# Tuning a helical minibinder against an ESAT-6-like protein

The starting design was an 83-residue helical minibinder, and its target was a bacterial ESAT-6-like protein.

Target: MKLTIDTVAVESISTTVEELIEQYKSQYQKVYESATNMSTYWDGDAKKTYVEKVEAFKTDFQNMVEVLVNYTIKLKAIAKRYNEAETNAKSIADKMSGIK

Starting binder: EEEEKELMELLAELSAEFFEKILEQIEEEIEEELDKDPGNVEKILKKIKKIIKKIIKFLDVMPAALKDPGDAESAIAEMEKMI

A model of the two together, with the target as the first chain:
Amino acid sequence: MKLTIDTVAVESISTTVEELIEQYKSQYQKVYESATNMSTYWDGDAKKTYVEKVEAFKTDFQNMVEVLVNYTIKLKAIAKRYNEAETNAKSIADKMSGIK
Amino acid sequence: EEEEKELMELLAELSAEFFEKILEQIEEEIEEELDKDPGNVEKILKKIKKIIKKIIKFLDVMPAALKDPGDAESAIAEMEKMI
Repeated sequence: MKLTIDTVAVESISTTVEELIEQYKSQYQKVYESATNMSTYWDGDAKKTYVEKVEAFKTDFQNMVEVLVNYTIKLKAIAKRYNEAETNAKSIADKMSGIK
Repeated sequence: EEEEKELMELLAELSAEFFEKILEQIEEEIEEELDKDPGNVEKILKKIKKIIKKIIKFLDVMPAALKDPGDAESAIAEMEKMI
């Protein structure tokens, strides 16, 4: 239905999403570091429980990164195909104009 | 102590529930939109952006919960609102 993609907007949002994925990884690292620094205020059983749960979360965090990256790659590929189709249509029109 | 252990288990359960809800949201909002209008890349990317920001906010709350048992209950209440 819609044949026009705002390429500048798509590129800008894609860059923001990639930056946010890196921020997500950084926040996950902060959670891990907080678990290792909590020994001052919590007893050993609570610390052990939390560290175990943070390790159990690791798969969930990694799976979520994969999901987000895969969608971003897929959407950039779709945008690239639309850009190529638009560029090809313009090239054909230009050739038709340039033919005597 | 048992109360502190229970608090950490609740934190873990909320985190697992949050990520499960996020996966459901991706399936409902992202996959459905891709099936309906795959050319609407900008709209779908904006949805992904919002989802990542929501995850980052959720993860920002967890370090505060770990610094002080008094802060843990407030952080858990905030995490529950995000779910």

Two binder helices lay along the target's helical, largely hydrophobic face. On helix 1, M8 met the target's W42 and Y50, F19 met its F61 and M64, and I26, I30, E31 and L34 gathered around its Y71. Helix 2 ran from V41, against the target's V10, L75, I78 and A79, through I52, I56 and L59, to L66 against the target's M38.

All structures and binding outcomes here were predicted by computer, and none was measured. Each step mutated the running best and was compared with it.

## Step 1: E4D/M8I

E4D/M8I left predicted affinity about the same. On helix 1, D4 rested against the target's W42, which E4 had only grazed. I8 kept methionine's contacts with target W42 and Y50 and added target K53. Both swaps preserved the side chain's general character, and neither was kept.

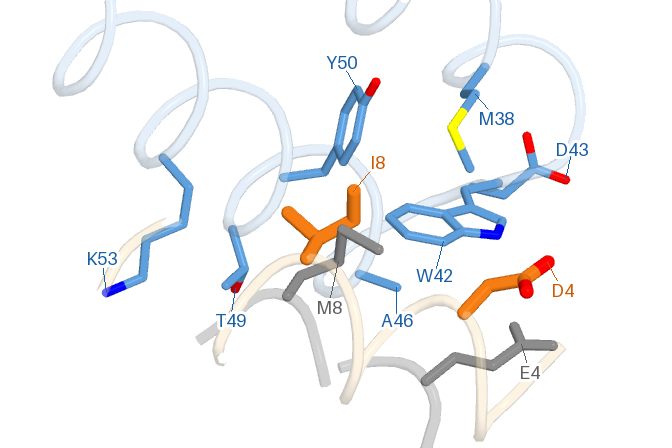
E4D and M8I near target W42, Y50 and K53, with old side chains gray, new ones orange and target residues blue. These views use one predicted model apiece and draw its polar contacts as dashes; some don't hold up in repeat predictions, and the text doesn't count them.

## Step 2: L66I/P69I

With L66I/P69I, the modelled interface deteriorated sharply. L66 on helix 2 had touched the target's M38, while P69 on helix 3 had no consistent partner. The mutant could not be placed reliably. Isoleucine's branching or the loss of proline may have disturbed the junction between these helices.

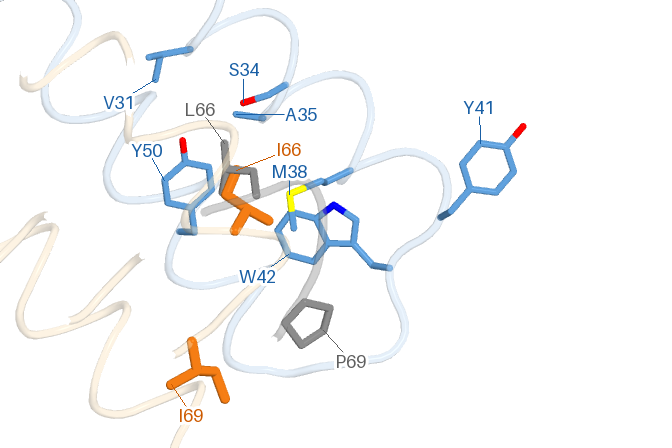
L66I and P69I near target M38, Y41 and W42.

## Step 3: S15F/I22M

S15F/I22M was predicted to strengthen binding. On helix 1, F15 offered the target's F57 an aromatic ring in place of a small hydroxyl, while M22 loosened isoleucine's contact with target M64. Binder F19 also reached target Y24, though binder L66 left target M38. Extra hydrophobic burial may have helped, but neither mutation was tested alone. This became the running best.

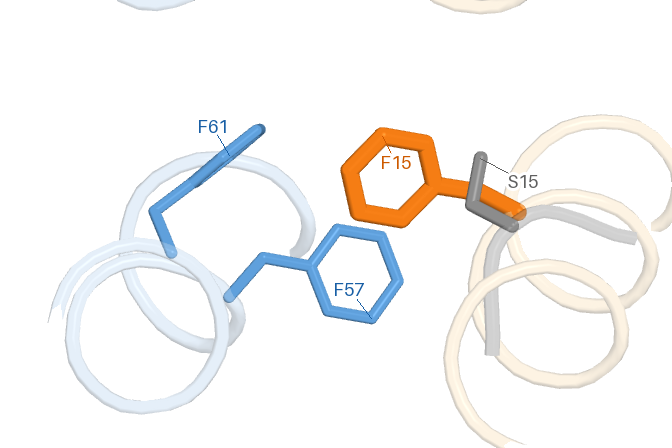
S15F beside target F57 and F61.

## Step 4: I30K/I52V

Predicted affinity was much lower with I30K/I52V. K30 stayed against the target's Y71 and made a backbone hydrogen bond with it, but binder E31 lost both its hydrogen bond and its packing there. V52 on helix 2 still reached target L20 and L68. A charge beside the tyrosine, a smaller hydrophobe at 52, or both could have been responsible.

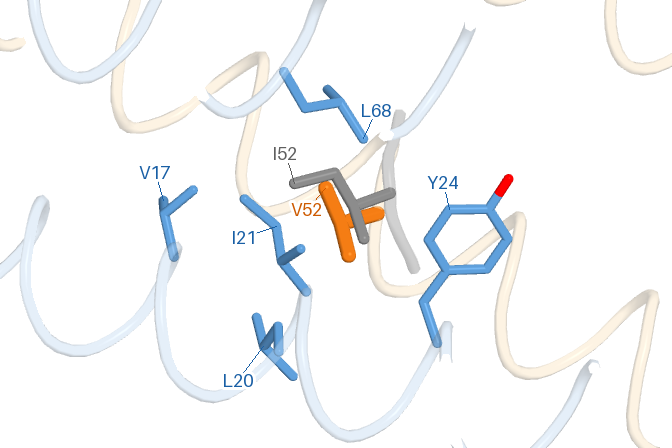
I52V among target V17, L20, I21, Y24 and L68.

## Step 5: M8L/I56R

The modelled interface deteriorated badly under M8L/I56R, and no dependable binding pose emerged. M8 had touched the target's W42, A46 and Y50, and I56 its L20, Q23 and Y24. Since isoleucine had been tolerated at 8, the likelier culprit was arginine, which brought a charge to a mostly nonpolar patch.

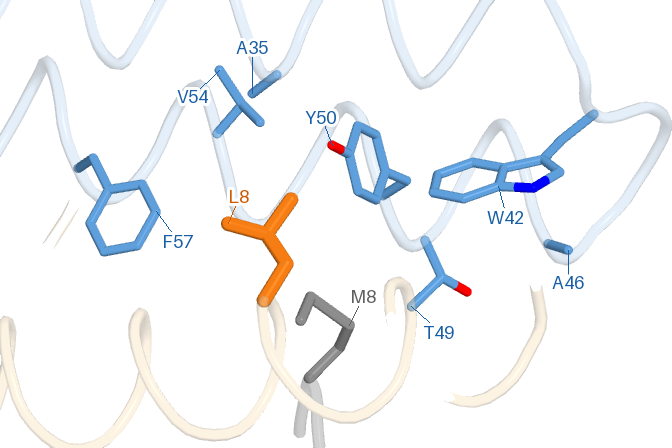
M8L near target W42, A46 and Y50.

## Step 6: K5Q/L59P

K5Q/L59P was predicted to weaken binding severely, and the model found no convincing placement. K5 had only brushed the target's A46 and T49, whereas L59 had nestled against its Y24, Q27 and V31. Proline lacks the backbone NH that a helix needs, so it probably distorted helix 2 as well as removing that packing.

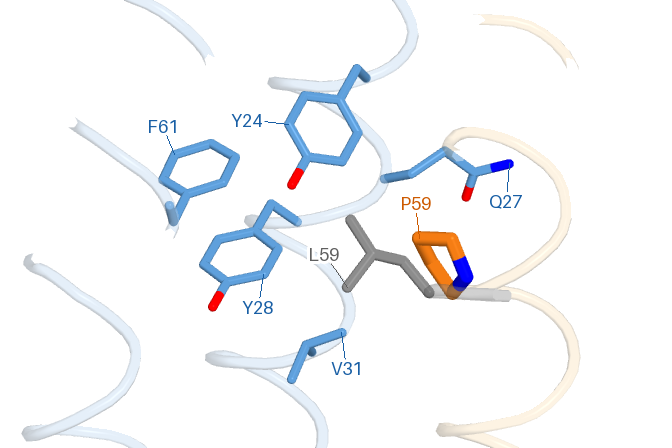
L59P facing target Y24, Q27 and V31.

## Step 7: L45A/I52V

L45A/I52V gave far lower predicted affinity. A45 kept the target's I13 but no longer reached its L75, and V52 retained target L20 and L68. Shrinking two hydrophobes on helix 2 plausibly left the interface underfilled. I52V had now appeared in two steep declines, though never by itself.

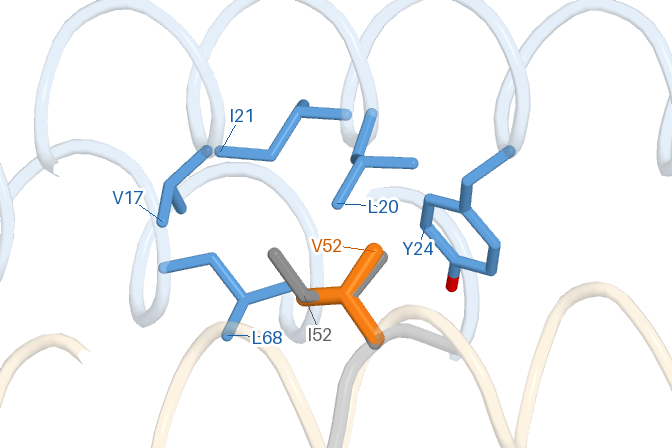
I52V near target L20, I21 and L68.

## Step 8: L59A/P63Y

After L59A/P63Y, the modelled interface deteriorated. A59 held only the target's Q27, giving up its Y24 and V31. Y63 spread across target K30, V31 and S34, where proline had touched just V31. The added surface apparently could not make up for the missing leucine, although tyrosine may have had its own cost.

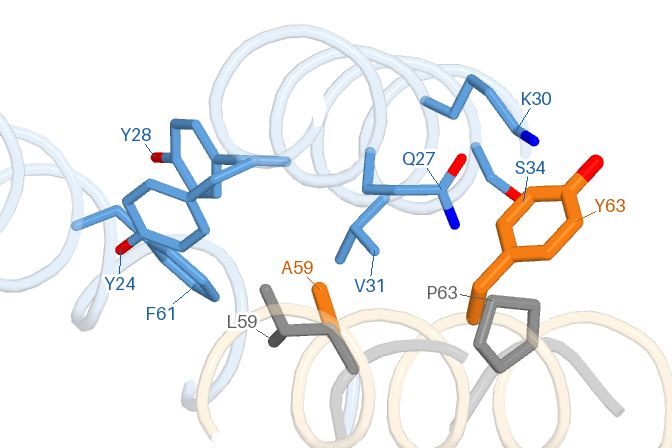
L59A and P63Y along target Y24, Q27, K30, V31 and S34.

## Step 9: E1N/F15T

Predicted affinity was higher with E1N/F15T. E1 had sat close to the target's D43, acid against acid. Neutral N1 removed that likely repulsion and made a backbone hydrogen bond with the same residue. T15 touched target F57 and F61, so the site did not seem to need an aromatic ring. Both mutations joined the running best, their separate contributions unknown.

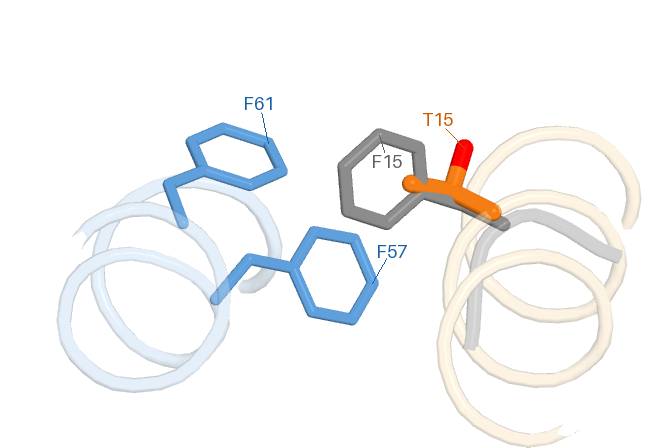
F15T beside target F57 and F61.

## Step 10: A16W/I52M

A16W/I52M was predicted to weaken binding. W16 met the target's F57, as alanine had, and M52 added target I21 to its existing partners L20 and L68. Binder I26 lost target V67. The contacts offered no clear explanation, though tryptophan's bulk or methionine's flexibility may have spoiled the fit.

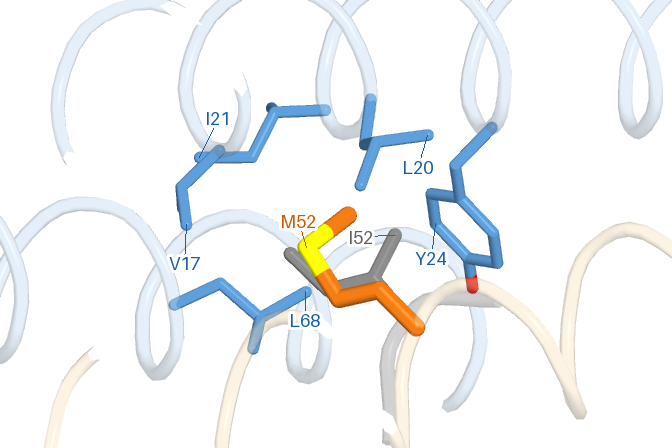
I52M among target L20, I21 and L68.

## Step 11: L45H/A65F

The modelled interface held level with L45H/A65F. H45 preserved leucine's contacts with the target's I13 and L75 and hydrogen-bonded to its S14. F65 settled against target W42, which alanine had hardly reached. Beside step 7, this suggested that position 45 could accept some polarity if it still spanned the gap. The pair was not retained.

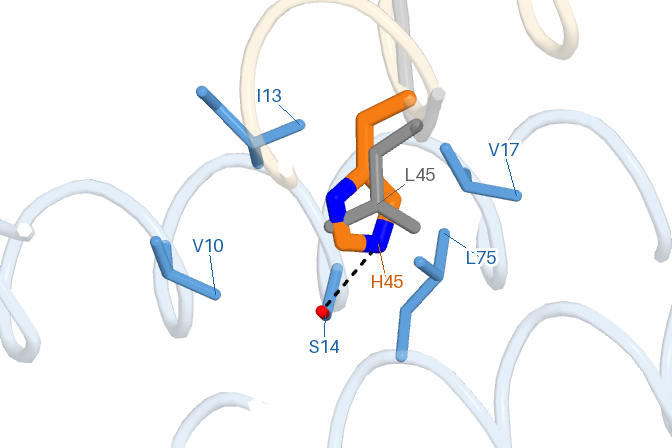
L45H near target I13, S14 and L75.

## Step 12: L34V/E42R

L34V/E42R lowered predicted affinity considerably. V34, on helix 1, remained against the target's Y71. On helix 2, E42 had leaned on target I13, whereas R42 only skimmed target A9, V10 and I13 and formed no salt bridge with target D6. Looser packing was possible, but these modest changes did not explain so large a drop.

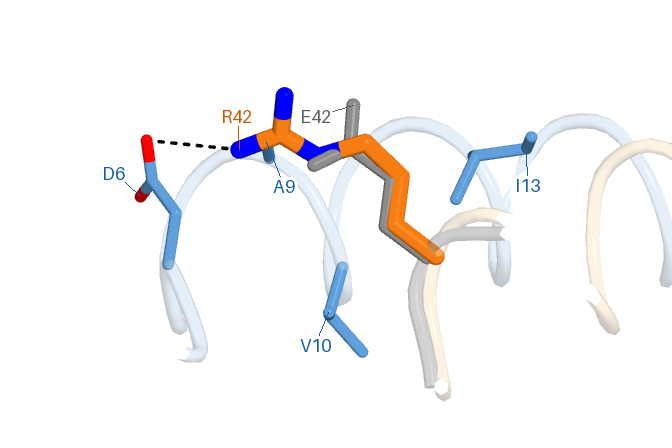
E42R near target D6, A9, V10 and I13.

## Step 13: I48L/P63Q

The modelled interface improved with I48L/P63Q. L48 made only light contacts, like isoleucine, adding the target's T72 to its V17, L68, Y71 and L75. Q63 lay against target K30 and V31, where proline had by then only grazed target Q27 and S34. Binder M8 gained target A35 and F57, while binder N1 lost its hydrogen bond. Leucine and glutamine both suit helices better than the residues they replaced, which may have helped seat helix 2. The pair was carried forward.

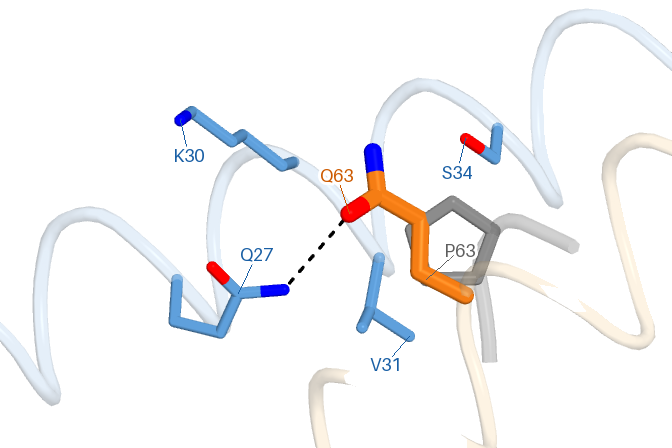
P63Q beside target Q27, K30, V31 and S34.

## Step 14: A12E/I44M

A12E/I44M made little difference to predicted affinity. E12 kept the target's K53 and added its F57, but formed no salt bridge with the lysine. M44 covered target L75, as isoleucine had. Binder E31 gained a salt bridge to target K74 with no net benefit, and the running best stood.

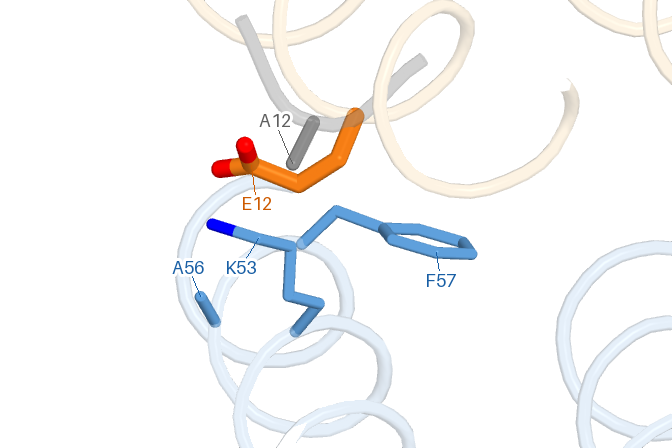
A12E near target K53 and F57.

## Step 15: E9D/G39A

Predicted binding was essentially unchanged by E9D/G39A. D9 turned a faint contact with the target's K53 into a salt bridge, and A39, in the loop before helix 2, touched target Y82 more firmly than glycine had. Exposed salt bridges compete with water, which may be why this one brought no evident gain. Neither mutation was adopted.

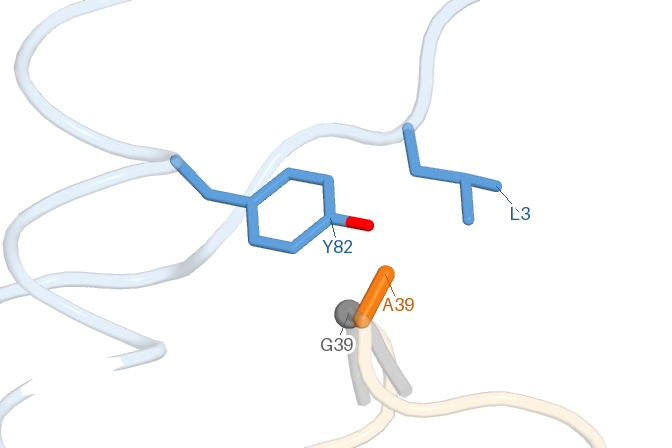
G39A near target L3 and Y82.

## Step 16: I26F/E42S

With I26F/E42S, predicted affinity was much lower. F26 added the target's V67 to its Y71 contact, and S42 replaced a like-charge approach to target D6 with a hydrogen bond. Both looked attractive locally, yet binder E4 lost target M38 and binder M8 traded target A35 and F57 for other partners. The larger ring may have shifted helix 1.

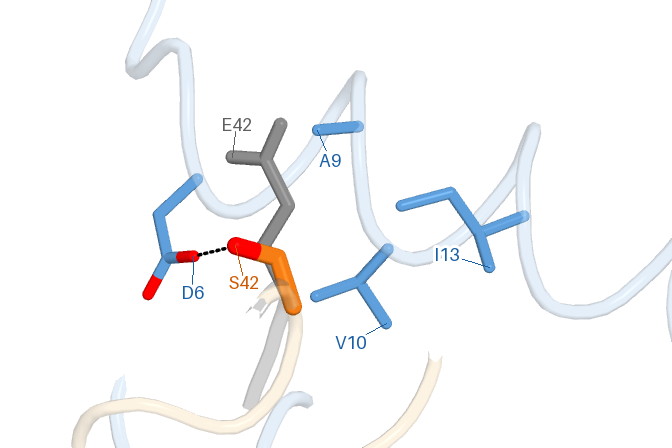
E42S near target D6 and I13.

## Step 17: E4L/F19L

E4L/F19L neither improved nor harmed the modelled interface appreciably. L4 gave up a hydrogen bond to the target's W42 but lay against its M38, Y41 and W42. L19 kept target D60, F61 and M64 while losing target Y24. Leucine may have sufficed at both sites, or a gain offset a loss. The running best was unchanged.

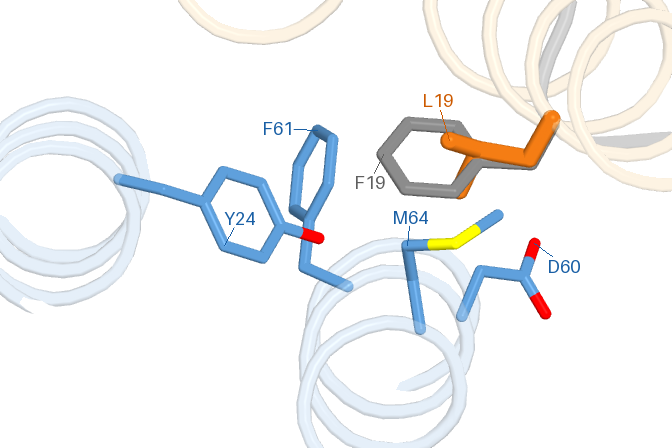
F19L among target Y24, D60, F61 and M64.

## Step 18: G39I/V41W

G39I/V41W was predicted to weaken binding greatly. I39 only brushed the target's I78, in place of glycine's faint contacts with its I5 and Y82. W41 kept all of valine's partners and added target D6, A9 and I13. Tryptophan may have been too big for this pocket, or isoleucine may have strained the loop.

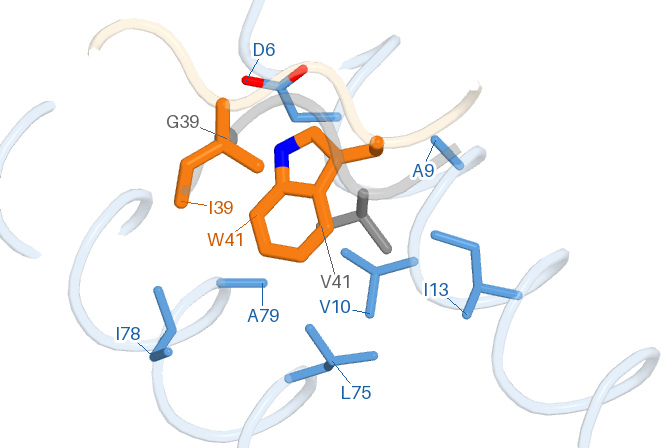
V41W and G39I near target V10, I13, L75 and I78, with the old binder overlaid on the new pose.

## Step 19: E3K/E42T

Predicted affinity barely moved with E3K/E42T. Binder position 3 had no lasting target contact with either charge. T42 removed the acid near the target's D6 and rested on its I13, suggesting that the repulsion had cost little. This pair was also left out.

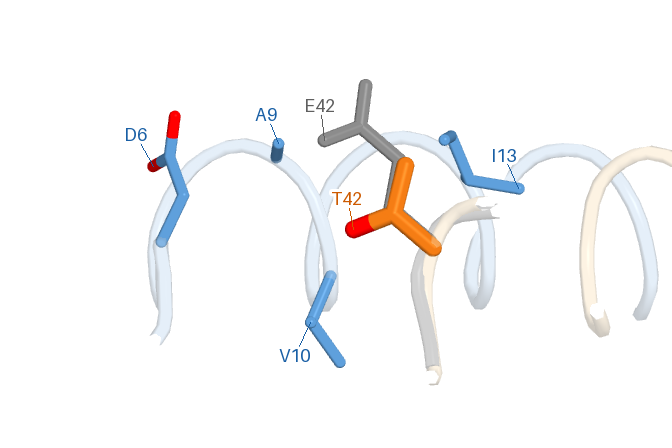
E42T near target D6 and I13.

## The best design

The best design came from step 13 and differed from the start by E1N/S15T/I22M/I48L/P63Q. Its interface was modelled with confidence, and its predicted affinity was far higher than the starting design's.

Final binder: NEEEKELMELLAELTAEFFEKMLEQIEEEIEEELDKDPGNVEKILKKLKKIIKKIIKFLDVMQAALKDPGDAESAIAEMEKMI

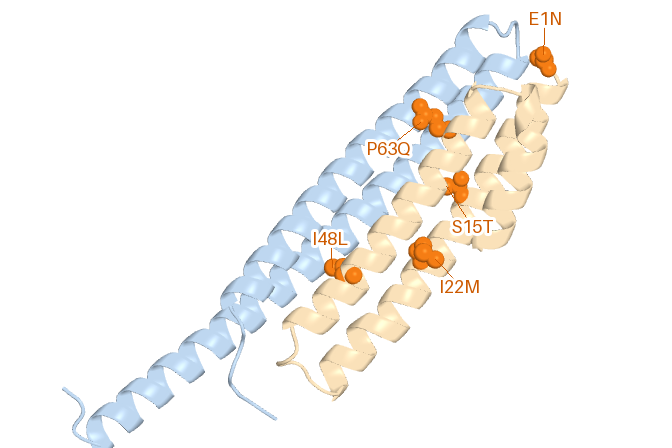
The final complex, with the target pale blue, the binder pale orange and side chains that differ from the start as orange spheres.

## What this target wants

Because mutations came in pairs, these preferences are inferences. The predictions favored a continuous strip of medium-sized hydrophobes on binder helix 2: V41 against target V10, L75 and I78, L45 bridging target I13 and L75, I52 against target L20 and L68, I56 against target L20 and Y24, and L59 against target Y24 and V31. Histidine was tolerated at 45, and the best design had helix-friendly L48 and Q63.

On helix 1, they favored hydrophobes at 8 and 19 against the target's aromatic residues, accepted a compact threonine at 15, and kept I26, I30 and E31 around target Y71. A neutral first residue near target D43 accompanied one gain.

They disfavored designs with charges at binder 30 or 56, proline at 59, smaller side chains at 45, 52 or 59, or large aromatics at 16, 26 or 41. Extra contacts and exposed salt bridges were no guarantee of higher predicted affinity; preserving the hydrophobic fit appeared to matter more.